# Shaping a minibinder against a Flammeovirga antioxidant protein

A rigid proline sits in a loop of this target, close in sequence to leucines and isoleucines. The target is an alkyl hydroperoxide reductase subunit C/thiol-specific antioxidant domain-containing protein from Flammeovirga, possibly just one domain of it.

Target sequence: METFELRNYKGQVHRFQFENALIVFLPTVSSKLDKEHLHLLKKQMKVITKHVQNIFVIVHQNEEEISKVLKKKNFPFPILADSKARIAKQLQCYLLPIGIVQRSSFLYNINGALLFRKTFMSNIEEHFEFIYSPTE

Starting 93-residue binder: MDKLEILLELVLRELEDYAEENGEEKEEEDEDEFYDLLEKFFKKYAKKVGVKEGMAQDIISALHAKAFRNGGANIRAAKAYIKAILAEVRKQQ

A model of the two together, with the target as the first chain:
Amino acid sequence: METFELRNYKGQVHRFQFENALIVFLPTVSSKLDKEHLHLLKKQMKVITKHVQNIFVIVHQNEEEISKVLKKKNFPFPILADSKARIAKQLQCYLLPIGIVQRSSFLYNINGALLFRKTFMSNIEEHFEFIYSPTE
Amino acid sequence: MDKLEILLELVLRELEDYAEENGEEKEEEDEDEFYDLLEKFFKKYAKKVGVKEGMAQDIISALHAKAFRNGGANIRAAKAYIKAILAEVRKQQ
Repeated sequence: METFELRNYKGQVHRFQFENALIVFLPTVSSKLDKEHLHLLKKQMKVITKHVQNIFVIVHQNEEEISKVLKKKNFPFPILADSKARIAKQLQCYLLPIGIVQRSSFLYNINGALLFRKTFMSNIEEHFEFIYSPTE
Repeated sequence: MDKLEILLELVLRELEDYAEENGEEKEEEDEDEFYDLLEKFFKKYAKKVGVKEGMAQDIISALHAKAFRNGGANIRAAKAYIKAILAEVRKQQ
């Protein structure tokens, strides 16, 4: 299983795999929809962590761009810069020829199997539909 | 890509009309008001043209972030970004 490495907007290195995790792609953190998405992730964290151990947010902005918006705010999950969209391209949520990352959520179990995928959708609550499923 | 091209052209015209009424150099101090403006224009046309609402929202987010970066937080920056996307889309022909 491939291990990825990205930096958050504070420069800290994070290593992760597509296993036992919710992987969230955001086109930016700058809009009110993006900020609402982050808030909901924080609000629902206890429920999300009944399904998977980790949450990673991967943003199509560099560290400086993210830092300008989030400043000193702290989140209980990594918010990682991927300005070249390397990870999003690998998961096919990077739109060509436009060159944007699609808002997407991927839920991977402990074995790395994809259990849930949501892409696009203006209603961000749809990205959280997995929380209503049994955790078994 | 014809649907996305049509949508972007329509939104570009809305921004041009807005600029005629308010000026190209108008700077939105409230980021949320600028997002709402972009959202208004995209939502007006996205469904009729057949572009998925989620895709429109992702474009709005990218456009918003671009227009409030590098001192281009205004209608001029938004128009320039849309024109750049249109140019890129048309190269794929």

Every structure and outcome here is computed, with nothing measured in a lab. Each round mutates the binder and compares it with the baseline, the best design so far.

## Round 1

Do valine in place of Asp32 and tyrosine in place of Glu88 compromise recognition of the target?

Result: Yes, predicted recognition suffers.

In the baseline, Asp32 in helix 2 rests against the target's Lys32, and Glu88 in helix 4 grazes its Pro97. Removing a negative charge beside lysine could be costly, but the variant cannot be placed reliably, so the cause stays open.

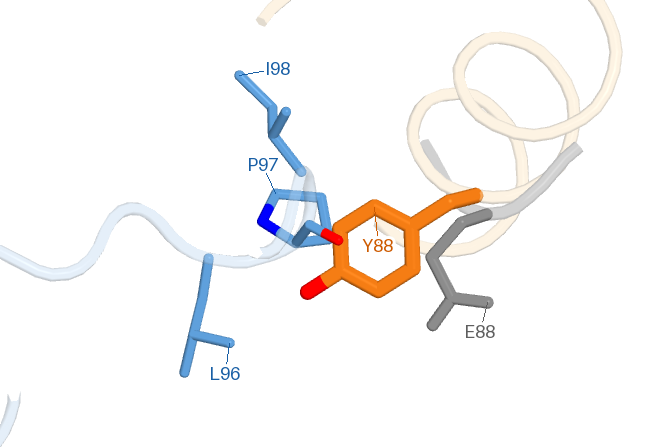
Tyrosine in place of Glu88, laid onto the earlier pose near Leu96, Pro97 and Ile98, with the old side chain gray, the new one orange and target residues blue. Each close-up shows one of several predicted models, with close polar atoms joined by dashes; the text goes by what most predictions agree on, which may be fewer bonds.

## Round 2

Do glycine in place of Asp32 and glutamine in place of Asp58 reduce affinity?

Result: Yes, they are predicted to reduce it.

Asp58 in helix 3 normally touches the target's Gln102 and hydrogen-bonds to its Arg103 backbone. Longer, neutral glutamine may fit poorly there, while glycine tends to loosen helices. No dependable pose emerges to tell these explanations apart.

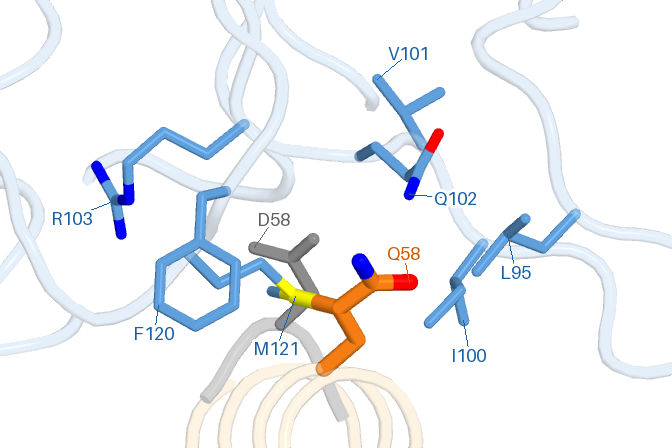
Glutamine in place of Asp58, near the target's Gln102 and Arg103.

## Round 3

Should a variant with tryptophan in place of Tyr35 and phenylalanine in place of Ala65 bind worse than the baseline?

Result: Yes, it is expected to bind worse.

Tyr35 in helix 2 lies against the target's Ser31 and Lys32, and Ala65 in helix 3 against its Thr28. Both replacements add bulk, so crowding is plausible, though the variant's placement is too uncertain to show it.

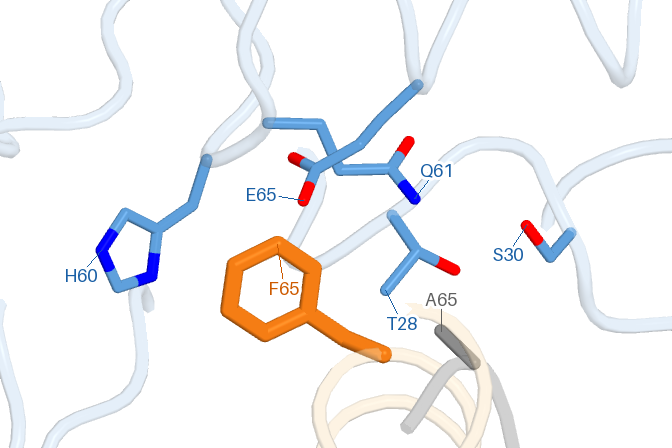
Phenylalanine in place of Ala65, near the target's Thr28, Ser30 and Gln61.

## Round 4

Do tryptophan in place of Tyr35 and glutamine in place of His64 compromise recognition?

Result: Yes, modelled recognition is poorer.

His64 in helix 3 only brushes the target's Ser30 and Ser31 in the baseline. The variant again lacks a trustworthy pose. Tryptophan is shared with the previous round, which makes it a suspect without isolating it.

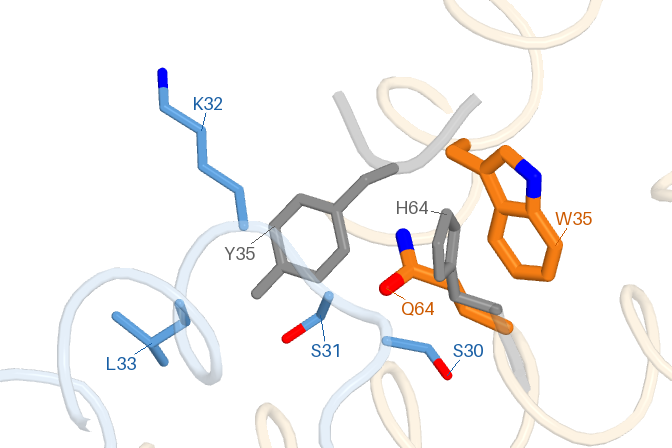
Glutamine in place of His64 and tryptophan in place of Tyr35, near the target's Ser30 through Leu33.

## Round 5

Do valine in place of Ala62 and lysine in place of Glu88 reduce affinity?

Result: No, predicted affinity rises, and both mutations enter the baseline.

Ala62 in helix 3 hardly reaches the target's Thr28 and Ile100, whereas valine settles against Ile100, plausibly filling a hydrophobic gap. Lys88 only skims the target's Pro97 and Ile98, and the binder's Asp32 loses its contact. Valine offers the clearer explanation, but either mutation could contribute.

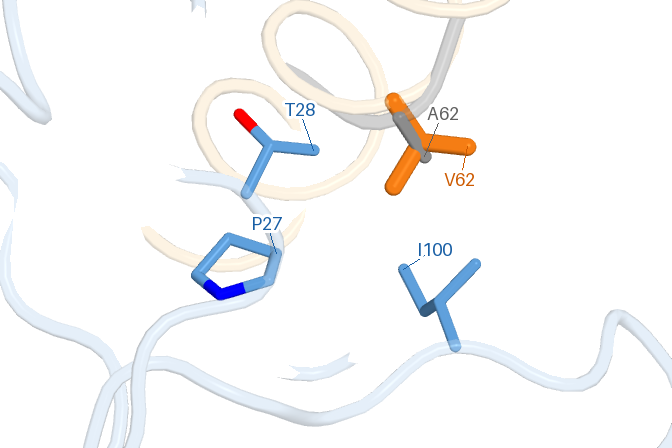
Valine in place of Ala62, near the target's Pro27, Thr28 and Ile100.

## Round 6

Should a variant with tyrosine in place of Ile59 bind worse?

Result: Yes, worse than the baseline, by prediction.

In this baseline, Ile59 in helix 3 meets the target's Ile98. Tyrosine reaches both Ile98 and Ile100, and the binder's Asp32 regains its contact. These additions do not explain the decline; perhaps this greasy patch prefers a compact, nonpolar partner.

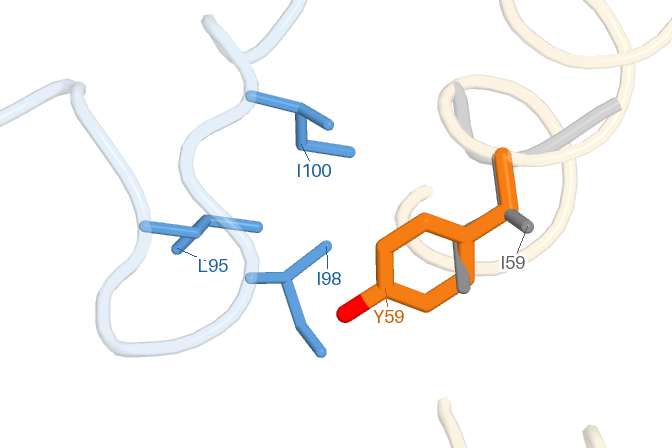
Tyrosine in place of Ile59, near the target's Leu95, Ile98 and Ile100.

## Round 7

Does isoleucine in place of His64 compromise recognition?

Result: No, predicted recognition improves greatly, and this becomes the baseline.

Isoleucine sits snugly against the target's Ser30 and Ser31, which histidine only brushes. The binder's Ser61 also gains contact with the target's Pro27 and a hydrogen bond to its Asp34. A better shape match may seat helix 3 more closely: even serines offer carbon surface to a nonpolar neighbour.

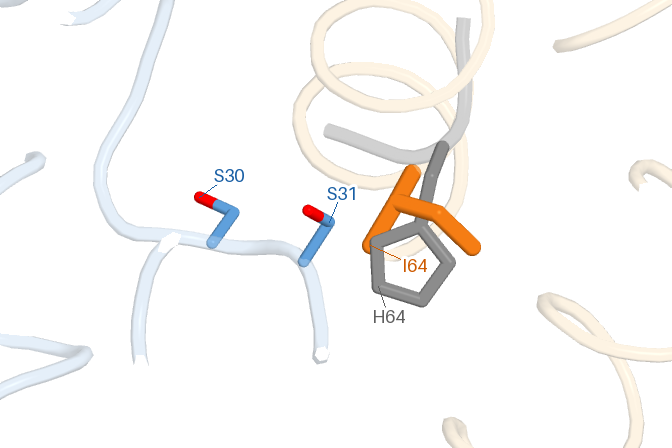
Isoleucine in place of His64, beside the target's Ser30 and Ser31.

## Round 8

Does phenylalanine in place of Leu8 reduce affinity?

Result: Yes, computed affinity falls.

Leu8 in helix 1 has no lasting contact with the target, and phenylalanine merely grazes the target's Ile98. The contacts offer no explanation, although the ring might disturb the binder's own packing.

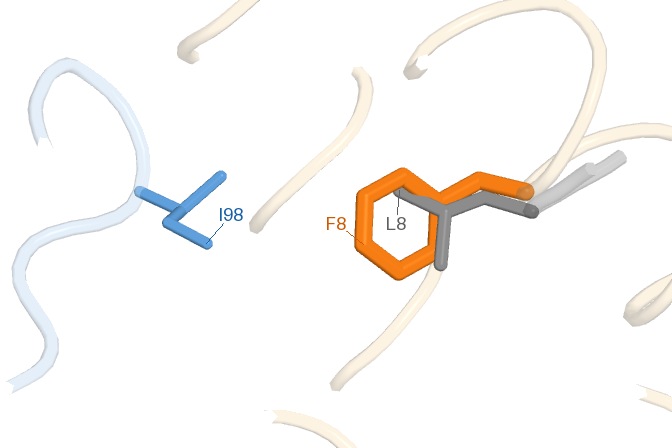
Phenylalanine in place of Leu8, near the target's Ile98.

## Round 9

Should a variant with arginine in place of both Asp36 and Ile59 bind worse?

Result: Yes, it is expected to bind far worse.

In the baseline, Asp36 in helix 2 forms a salt bridge with the target's Lys32, and Ile59 now rests on its Ile100. Arginine could repel the lysine at one site and bury a charge at the other. Without a reliable pose, both remain inferences.

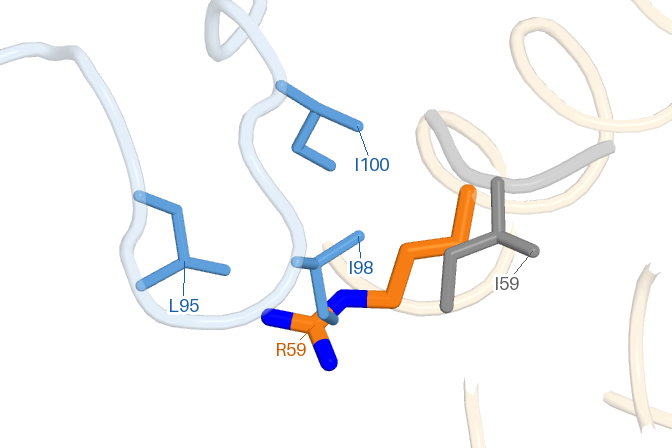
Arginine in place of Ile59, near the target's Leu95, Ile98 and Ile100.

## Round 10

Do tryptophan in place of Met55 and tyrosine in place of Asp58 compromise recognition?

Result: Yes, predicted recognition is severely compromised.

In the baseline's helix 3, Met55 touches the target's Leu95, and Asp58 its Pro27 and Gln102. Large rings on the same helix face may not fit, but the variant's position is too doubtful to confirm a clash.

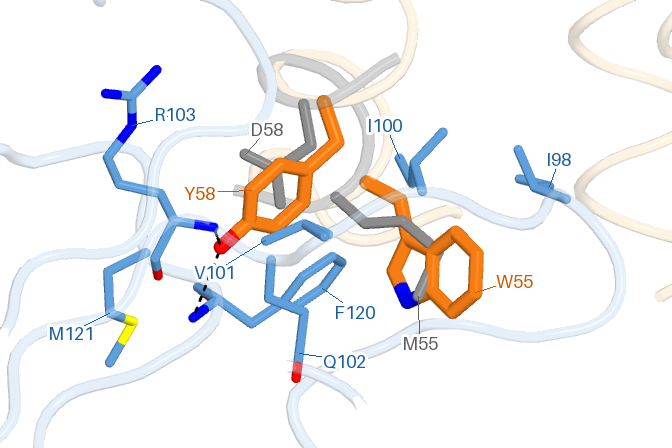
Tyrosine in place of Asp58 and tryptophan in place of Met55, near the target's Gln102, Arg103 and Phe120.

## Round 11

Do serine in place of Met1 and methionine in place of Lys52 reduce affinity?

Result: No, they raise predicted affinity, and both are carried forward.

At the binder's flexible tip, serine gives up Met1's contact with the target's Pro97. In the loop before helix 3, Met52 reaches the target's Phe120, where lysine holds no lasting contact. Methionine suits aromatic rings, so the trade seems favorable, though neither mutation is tested alone.

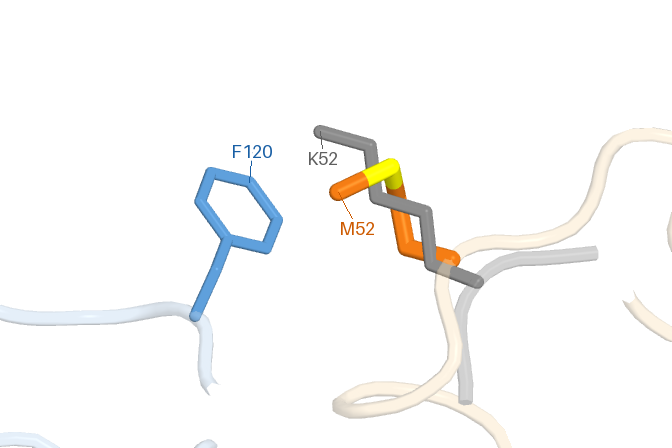
Methionine in place of Lys52, beside the target's Phe120.

## Round 12

Should a variant with valine in place of both Ala65 and Ile85 bind worse?

Result: Yes, far worse in the prediction.

Val65 still touches the target's Thr28, and Val85 in helix 4 its Ile98. Elsewhere, the binder's Glu31 loses its salt bridge to the target's Lys35, and Tyr35 leaves the target's Leu33. The binder's Asp58 trades the target's Gln102 for a salt bridge with Arg103, and Met55 gains the target's Phe120. Small size changes may tilt the binder, outweighing those gains.

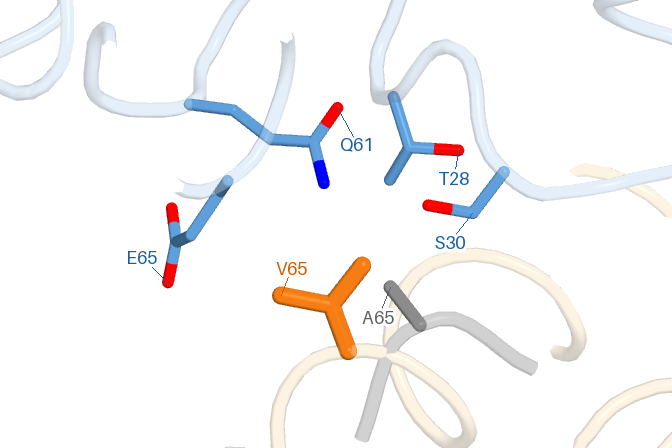
Valine in place of Ala65, near the target's Thr28, Ser30 and Gln61.

## Round 13

Do serine in place of Ala65 and alanine in place of Val89 compromise recognition?

Result: Yes, modelled recognition weakens.

Serine keeps the contact with the target's Thr28. In helix 4, Val89 skims the target's Pro97 and Ile98, while alanine skims only Pro97. So small a difference explains little; serine's weaker preference for helices may matter.

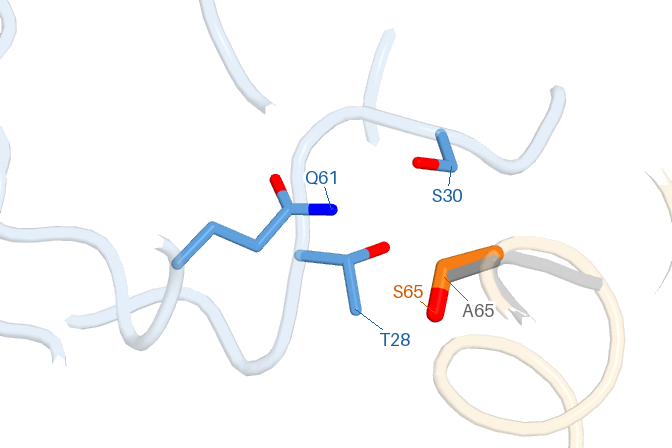
Serine in place of Ala65, near the target's Thr28, Ser30 and Gln61.

## Round 14

Do aspartate in place of Tyr35 and leucine in place of Gln57 reduce affinity?

Result: No, predicted affinity stays about the same, and the baseline stands.

Tyr35 spans the target's Ser31, Lys32 and Leu33; aspartate keeps only Lys32, adding a hydrogen bond to its backbone. Leu57 in helix 3 retains glutamine's contact with the target's Leu33 and adds its Ser122. The binder's Ser61 switches its hydrogen bonding from the target's Ser31 to Thr28, and Arg69 loses its salt bridge to the target's Glu65. Gains and losses may cancel.

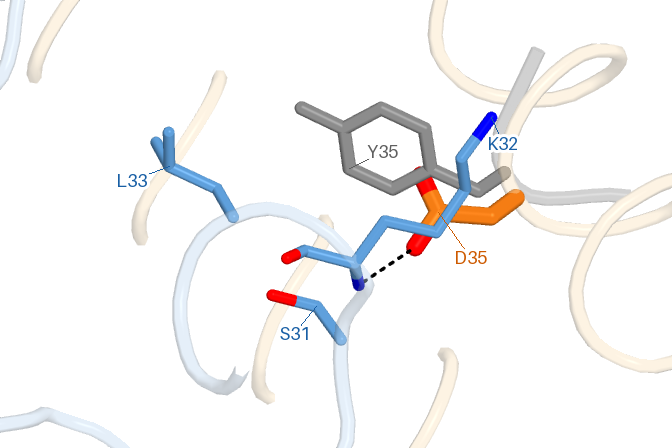
Aspartate in place of Tyr35, near the target's Ser31, Lys32 and Leu33.

## Round 15

Should a variant with lysine in place of Asp36 and histidine in place of Asn70 bind worse?

Result: Yes, it is predicted to bind far worse.

Lys36 loses the salt bridge to the target's Lys32, and His70, in a loop, loses asparagine's faint contact with the target's Lys68. The binder's Tyr35 also leaves the target's Leu33, and Arg69 loses its salt bridge. Charge reversal is a likely cause, consistent with round 9, though never isolated.

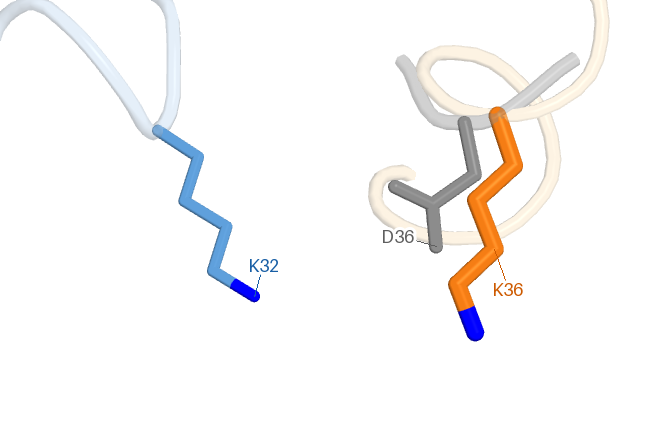
Lysine in place of Asp36, near the target's Lys32.

## Round 16

Does tyrosine in place of Ser61 compromise recognition?

Result: Yes, predicted recognition drops sharply.

Ser61 in helix 3 nestles against the target's Pro27 and hydrogen-bonds to its Ser31 and Asp34. Tyrosine instead meets the target's Leu33 and Met121, and the binder shifts. Its Glu31 and Asp32 engage the target's Lys32, but Glu31 loses its original salt bridge and Tyr35 leaves the target's Ser31 and Lys32. The ring appears too large for this polar niche.

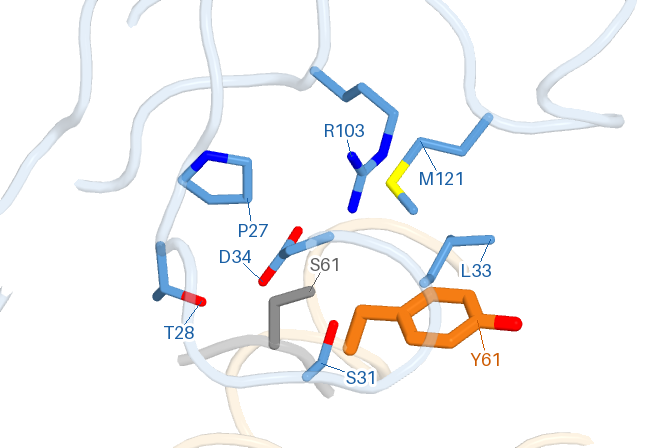
Tyrosine in place of Ser61, near the target's Pro27, Ser31, Leu33, Asp34 and Met121.

## What this target wants

The best design comes from round 11 and carries Ser1, Met52, Val62, Ile64 and Lys88. It is predicted to bind far better than the start, with a confidently modelled interface.

Final sequence: SDKLEILLELVLRELEDYAEENGEEKEEEDEDEFYDLLEKFFKKYAKKVGVMEGMAQDIISVLIAKAFRNGGANIRAAKAYIKAILAKVRKQQ

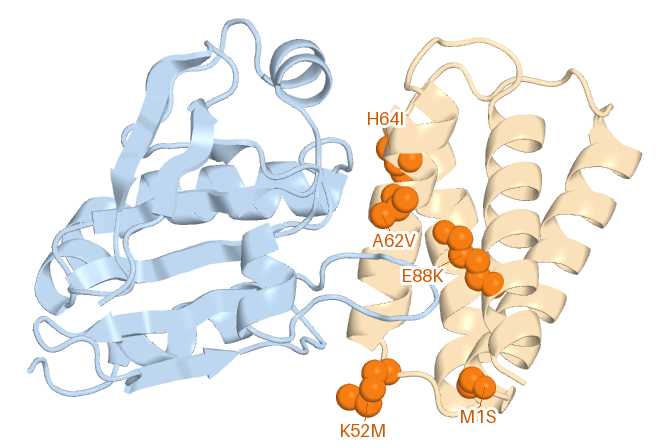
The final complex, with the target pale blue, the binder pale orange and side chains that differ from the start as orange spheres.

The predictions favor a closely fitted helix 3 with compact nonpolar side chains: Ile59 and Val62 against the target's Ile98 and Ile100, and Ile64 against its Ser30 and Ser31. Methionines at binder positions 52 and 55 cover the target's Phe120 and Leu95, while the binder's Leu4 and Ile85 flank the target's Ile98.

They also favor a small hydrogen-bonding Ser61 and, on evidence from paired mutations only, keeping Asp58 and Ala65. Around the edge, the best design pairs its Glu31, Asp36 and Arg69 with the target's Lys35, Lys32 and Glu65, respectively.

The predictions argue against aromatic rings at binder positions 8, 59 and 61 and, less directly, against positive charge at 36 or 59 and added bulk at 35, 55, 58 and 65. Fit appears to matter more here than simply reaching more of the target.